The starting design is a 91-residue helical minibinder against an AraC family transcriptional regulator from Prevotella corporis, or possibly one domain of it. All structures here are models, and all effects on binding are estimates that no experiment has tested.

Target: MHTVKEYANHLNVSVKTLTNSVGASSCSTPLKIINDKSILEAKRQLCYTDLKIKEIAFRLGFDEPSYFLKFFKRQTGILPAEFRVL

Starting design: SNRRIKRGLRFALREAEKHPNLEEQKFAFFAGGRRAMKKLSRKERREFAKAFAVMLRIVFPSISASQAREIAESQREYVNAGGAADEEDDQ

Computed backbone of the complex, before any changes:
Amino acid sequence: MHTVKEYANHLNVSVKTLTNSVGASSCSTPLKIINDKSILEAKRQLCYTDLKIKEIAFRLGFDEPSYFLKFFKRQTGILPAEFRVL
Amino acid sequence: SNRRIKRGLRFALREAEKHPNLEEQKFAFFAGGRRAMKKLSRKERREFAKAFAVMLRIVFPSISASQAREIAESQREYVNAGGAADEEDDQ
């Protein structure tokens, strides 16, 4: 699987075109759909494995563990390691 | 330096004490830790992370030593990477 950044780059043109066509109302974007799937997979691996956070990040296609930390925090409000002990 | 670390730990404890629910206490304590680290130098953050991991186990005994270390290390990496710049909206 490619990184989230690579998906976003490929879809950036499509998202821009789609947004122009549909307008400003509350449409789900292709990026949001990808992010929602990525967060579900992240939560699954956090709950069902003892893998280190860095390993989960790489398995999910993040080139840098810090990108995964920021992504997960933005989407859920907490860090992956914090999520594990809630 | 040691005083700044203790001040940061006390801040995180005060944030957690605002909530009666255990899950909310954990959430607030984690956020307090990240916010406290933001105010520290990179060198101080290494020492803070060690102290924070110890405090996590004292405040939340169900958290294992390895879990506490992973949480504190992840917080440090997140803050060092500039993530905490967005923390004002996480309150």

The binder sits mainly on the target's C-terminal region, using its second and fourth helices. Helix 2 presents Lys26, Phe27, Phe30 and Arg34, while helix 4 presents Gln67, Glu70, Ile71, Gln75, Tyr78 and Ala81. On the target they meet a nonpolar stretch that includes Ile78, Leu79, Ala81, Val85 and Leu86, with Lys70, Lys73, Glu82 and Arg84 adding charge. Each candidate is made from the incumbent, the best design so far, and compared with it. All substitutions are in the binder.

The first candidate combines Phe30 to Ile, Glu70 to Asp and Gln75 to Ile. Phe30 rests against target Glu82 and Val85. Glu70 lies against target Ile53 and Ala81, hydrogen-bonds to the Ile53 backbone and forms a salt bridge with Arg84. Gln75 touches target Leu79 and hydrogen-bonds to Glu82. This variant is predicted to bind the target far worse. It cannot be placed reliably, so its contacts are unknown. Asp may be too short and Ile has no polar group to offer, but the three effects cannot be separated.

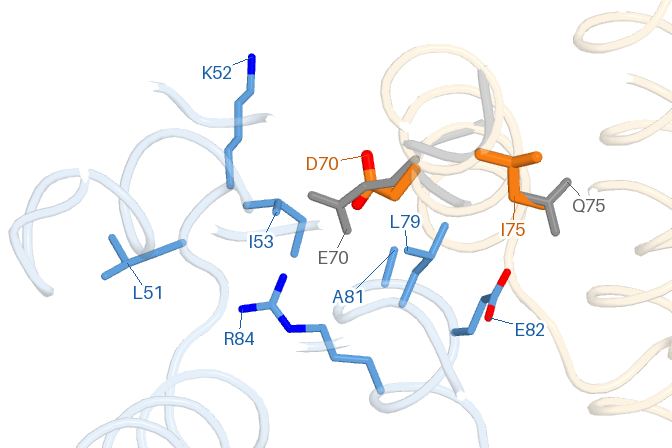
Glu70 to Asp and Gln75 to Ile, laid onto the incumbent's pose near target Ile53, Leu79, Glu82 and Arg84, with old side chains gray, new ones orange and target residues blue. The close-ups each come from a single predicted structure, whose polar contacts are dashed; a bond that most other predictions lack is treated as absent in the text.

Asn80 to Asp changes a helix 4 residue that has no persistent contact with the target. With Asp80 in place, the target is predicted to be engaged about as well as by the incumbent. Asp80 also stays clear, which probably explains the tolerance. Binder Arg34 stops touching target Lys73 at no evident cost.

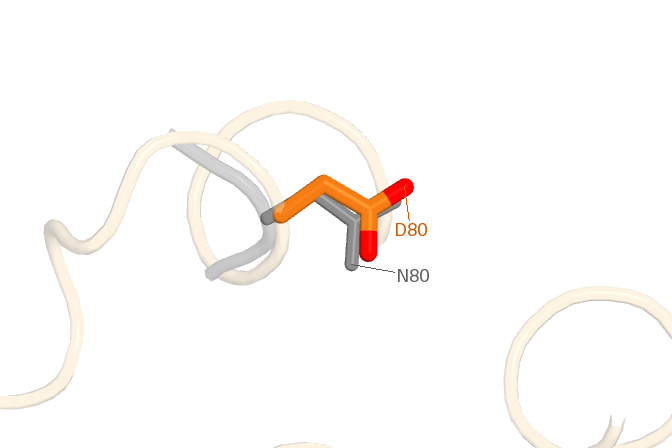
Asn80 to Asp, with no target residue near enough to draw.

Consider Glu15 to Arg and Glu17 to Ala in helix 1, together with Gly32 to Ala in helix 2, all at positions off the interface. Predicted affinity is raised, and this candidate becomes the incumbent. The new residues also lie off the interface, so contacts do not explain the gain. Ala favors a helix more than Gly does and may steady the fold, but no one substitution can be credited.

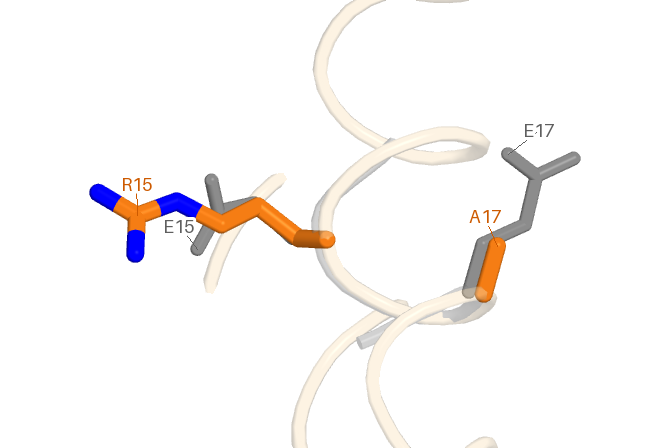
Glu15 to Arg and Glu17 to Ala, with no target residue within drawing range.

Ala81 to Gly removes the methyl group from a residue whose backbone hydrogen-bonds to target Lys70. With the incumbent as the baseline, it lowers predicted affinity. The hydrogen bond survives, so the cause may instead be that flexible Gly loosens this end of helix 4.

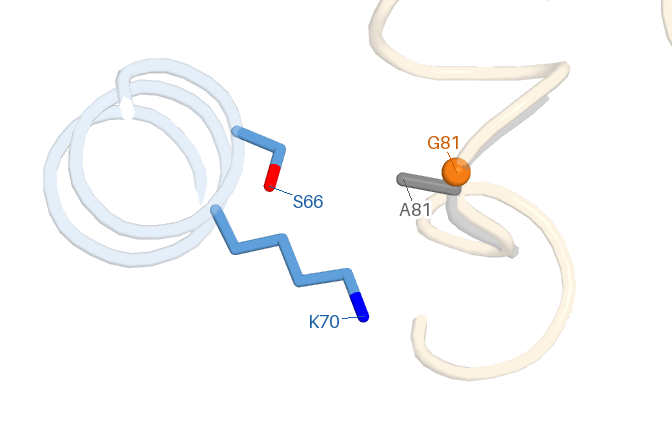
Ala81 to Gly beside target Ser66 and Lys70.

Phe27 to Arg replaces a helix 2 ring that lies against target Ile78. Bearing this substitution, the binder is expected to bind more strongly, and it becomes the incumbent. Arg27 keeps the Ile78 contact and also reaches target Leu86. Its long, flexible chain probably spans these nonpolar residues while leaving the charged tip in water.

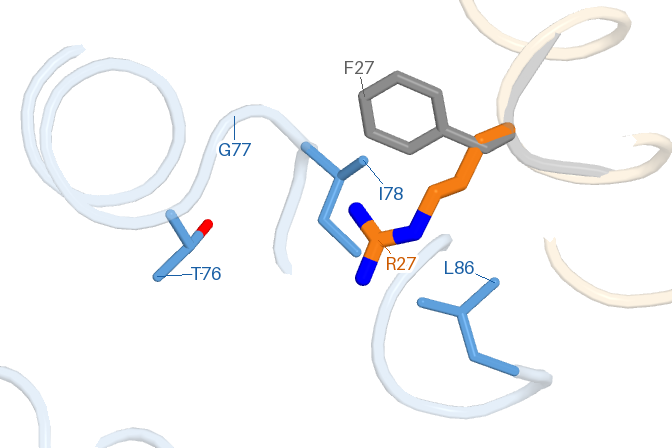
Phe27 to Arg near target Ile78 and Leu86.

The next candidate carries Ala49 to Ser, Glu73 to Asp and Ala81 to Ser. Of the old residues, only Ala81 engages the target, through its backbone bond to Lys70. The modeled interaction keeps about the strength of the incumbent's, and the incumbent stays. Ser81 retains that bond, and Ser49 and Asp73 remain out of contact. Position 81 seems to accept another small side chain, Ser being less flexible than Gly.

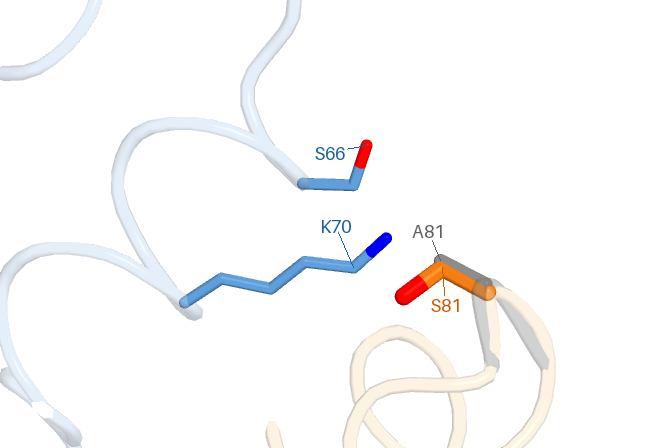
Ala81 to Ser next to target Ser66 and Lys70.

Met37 to Phe, Tyr78 to Ala and Ala84 to Asp come together. Met37 and Ala84 make no lasting contact, while Tyr78 nestles among target Leu69, Lys70, Lys73 and Leu79. The variant is predicted to bind far worse. Ala78 reaches only Leu79, and binder Glu87 loses its salt bridge to target Lys73. Phe37 and Asp84 stay off the target. The likeliest cause is loss of the ring, which covers both leucines and the nonpolar stems of the lysines, though the other substitutions may contribute.

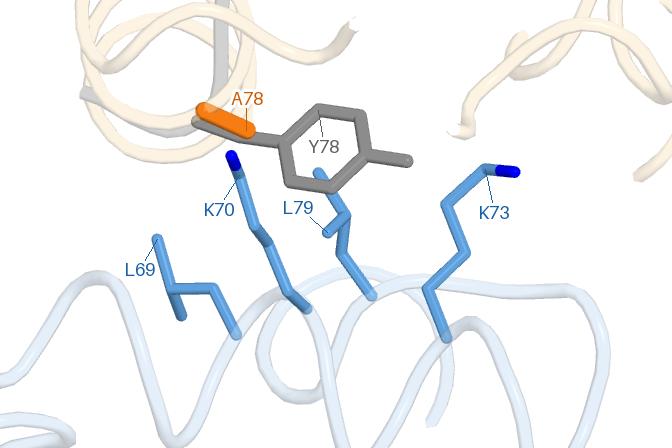
Tyr78 to Ala among target Leu69, Lys70, Lys73 and Leu79.

Another candidate joins Glu70 to Arg, Glu77 to Tyr and Ala81 to Ile. In the incumbent, Glu70 holds target Ile53, Ala81 and Arg84, Glu77 forms a salt bridge with target Lys54, and binder Ala81 has its backbone bond to target Lys70. With these substitutions in place, the target is predicted to be engaged far worse. Arg70 only grazes target Ala81, Tyr77 leans on target Ser66, and Ile81 presses on Ser66 and Lys70 without the hydrogen bond. Binder Tyr78 also loses target Leu69. New contacts from binder Glu23 to target Leu86 and from Arg34 to the target Gly77 backbone do not compensate. Removing acids that face basic residues probably hurts, and Ile may crowd its site.

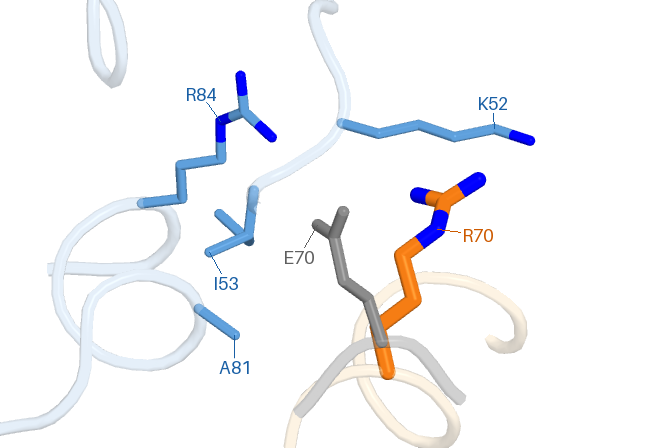
Glu70 to Arg near target Ile53, Ala81 and Arg84.

Consider Gln67 to Leu, Glu70 to Tyr and Tyr78 to Gln. Gln67 touches target Val85, Glu70 makes its bonds to target Ile53 and Arg84, and Tyr78 occupies the site between target Leu69 and Leu79. Predicted affinity is greatly lowered. The model settles on no dependable placement, so new contacts cannot be read. Losing both the acid and the ring is a plausible cause, and the effect of Leu67 itself is unknown.

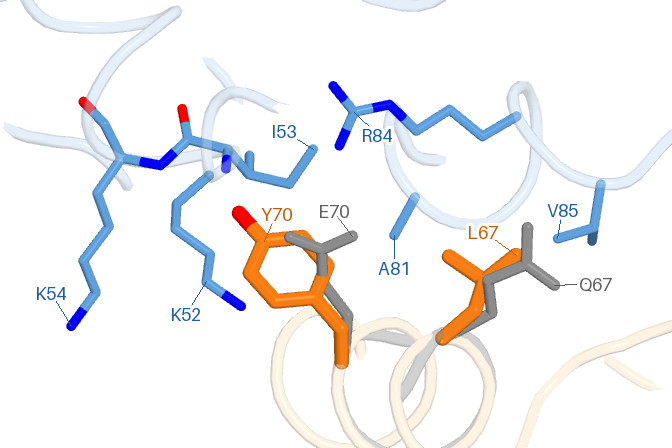
Glu70 to Tyr and Gln67 to Leu, laid onto the incumbent's pose near target Ile53, Arg84 and Val85.

Arg27 to Lys, Ile71 to Leu and Gln75 to Leu are made together. Arg27 spans target Ile78 and Leu86, Ile71 touches target Ala81, Glu82 and Val85, and Gln75 meets target Leu79 and hydrogen-bonds to Glu82. Against the incumbent, the combination sharply lowers predicted affinity. Lys27 loses Ile78, Leu71 loses Val85, and Leu75 touches Leu79 and Glu82 but cannot make the hydrogen bond. The cost may be shared: even similar side chains differ in reach and branching, and Leu leaves an acid beside a nonpolar neighbor.

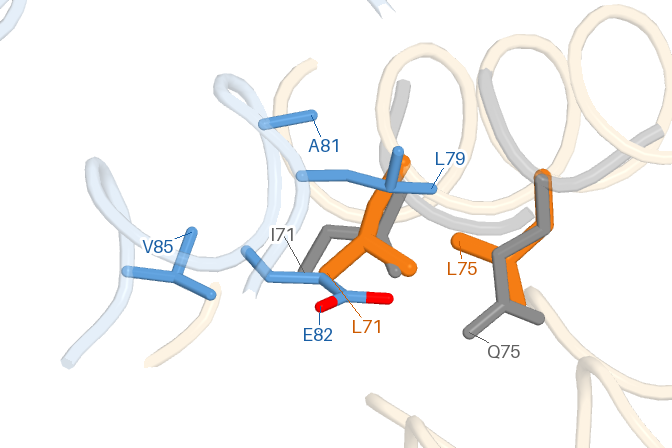
Ile71 to Leu and Gln75 to Leu against target Leu79, Ala81, Glu82 and Val85.

Glu23 to Arg reverses the charge of a helix 2 residue that just brushes target Leu86. Bearing Arg23, the binder is expected to bind with roughly unchanged strength, and the substitution is not kept. Arg23 now rests on Leu86, as does binder Phe30. Extra contact with this terminal residue seems to add little, perhaps because it is exposed and mobile.

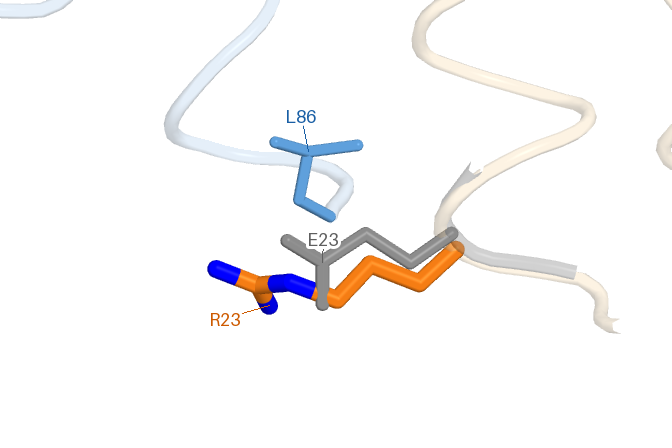
Glu23 to Arg beside target Leu86.

Phe30 to Leu replaces the ring lying against target Glu82 and Val85. The modeled interaction loses strength against the incumbent. Leu30 keeps Glu82 but no longer reaches Val85, and binder Arg34 slips off target Lys73. That slip cost nothing evident with Asp80, so the reduced cover of Val85 is the likelier cause.

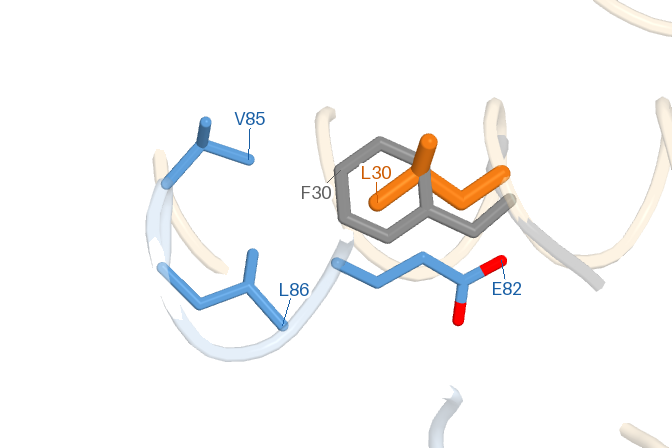
Phe30 to Leu near target Glu82, Val85 and Leu86.

A further candidate combines Glu70 to Asp, Tyr78 to Glu and Glu87 to Gln. Glu70 bonds to target Ile53 and Arg84, Tyr78 lies among target Leu69, Lys70, Lys73 and Leu79, and Glu87 pairs with Lys73. This variant is predicted to bind far worse. Asp70 loses its hydrogen bond and salt bridge, keeping only a glancing touch on target Ala81, and Gln87 leaves the target. Glu78 gains a salt bridge to Lys73 and still meets both leucines, but loses Lys70. Binder Glu23 and Arg34 again pick up target Leu86 and Gly77. The pattern suggests that position 70 needs length as well as charge, and that a salt bridge is a poor replacement for the ring, although neither change is isolated.

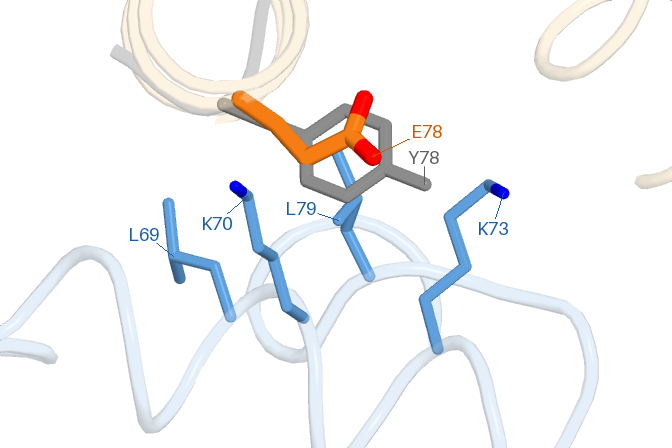
Tyr78 to Glu among target Leu69, Lys70, Lys73 and Leu79.

Glu23 to Gln neutralizes the residue at the fringe of target Leu86. With Gln23 in place, the target is predicted to be engaged about as well as by the incumbent, which stays. Gln23 makes the same faint contact. Acidic, basic and neutral residues all fare alike, so charge here appears unimportant.

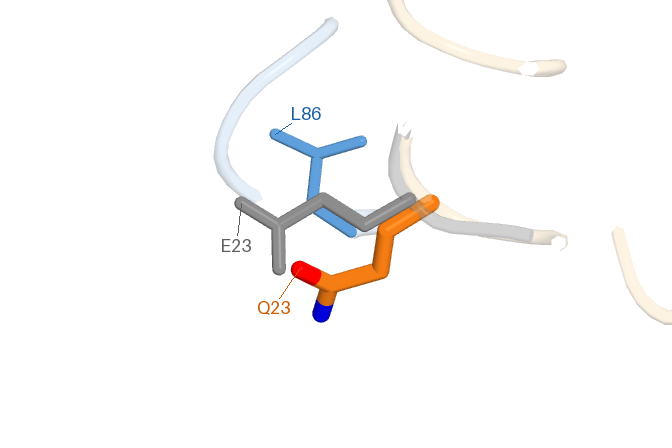
Glu23 to Gln beside target Leu86.

Consider Lys26 to Trp, where the lysine hydrogen-bonds to the backbone of target Val85 and lies along Leu86. Predicted affinity is greatly lowered. Trp26 touches both residues, but the hydrogen bond is gone. A slender, positive donor probably suits the exposed backbone at the target's C-terminal end better than a bulky ring does.

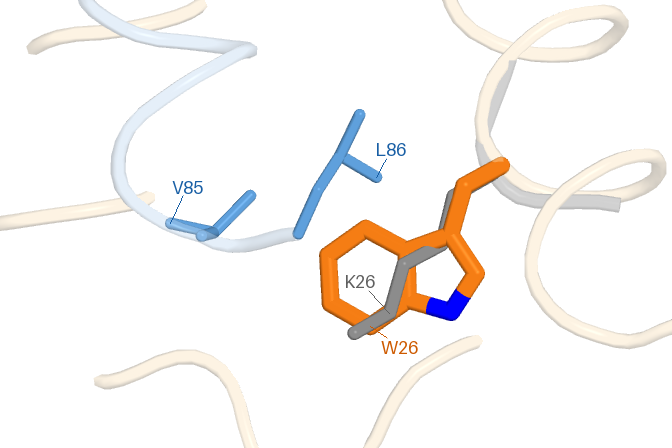
Lys26 to Trp against target Val85 and Leu86.

Glu87 to Gln, now alone, removes the charge from a loop residue that forms a salt bridge with target Lys73. It keeps predicted affinity near the incumbent's and is not carried forward. Gln87 leaves the target, but binder Asp86 takes over the bridge, and Glu23 settles against target Leu86. The acidic tail seems able to supply another partner, which also suggests that Gln87 was not the main cost when combined with Asp70 and Glu78.

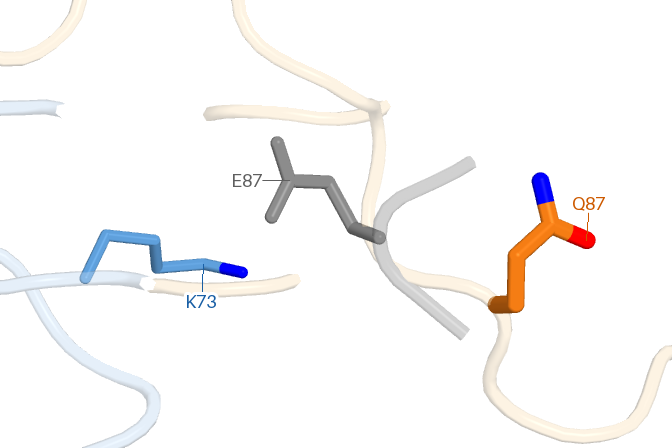
Glu87 to Gln near target Lys73.

The best design overall carries Glu15 to Arg, Glu17 to Ala, Phe27 to Arg and Gly32 to Ala. It is predicted to bind far better than the starting design, with a confidently modeled interface.

Final design: SNRRIKRGLRFALRRAAKHPNLEEQKRAFFAAGRRAMKKLSRKERREFAKAFAVMLRIVFPSISASQAREIAESQREYVNAGGAADEEDDQ

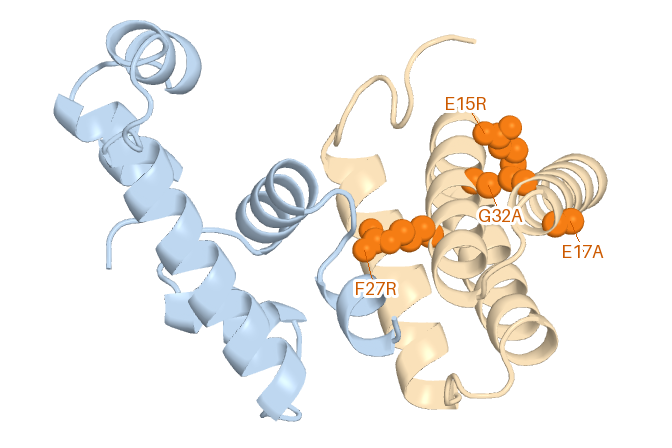
The whole final complex, with the target pale blue, the binder pale orange and the side chains that differ from the start as orange spheres.

Against this target, the predictions favor close nonpolar contact secured by well-placed polar bonds. On helix 2, single substitutions support Lys26 as a donor to the target Val85 backbone, Arg27 stretching across target Ile78 and Leu86, and an aromatic ring at position 30 over target Val85. On helix 4, the evidence comes mostly from combined substitutions and is less certain. It favors a long acid at 70 for target Ile53 and Arg84, branched Ile71 against Val85, a hydrogen-bonding Gln75 for Glu82, an acid at 77 for Lys54, and Tyr78 among Leu69, Lys70, Lys73 and Leu79. Position 81 does best with a small residue such as Ala or Ser, and not Gly.

Positions 23 and 80 tolerate the changes tried, as does 87 with another acid nearby, and changes away from the interface can also raise predicted affinity. The predictions argue against shrinking the aromatic residues, shortening or reversing the acid at 70, and trading a hydrogen bond for nonpolar bulk.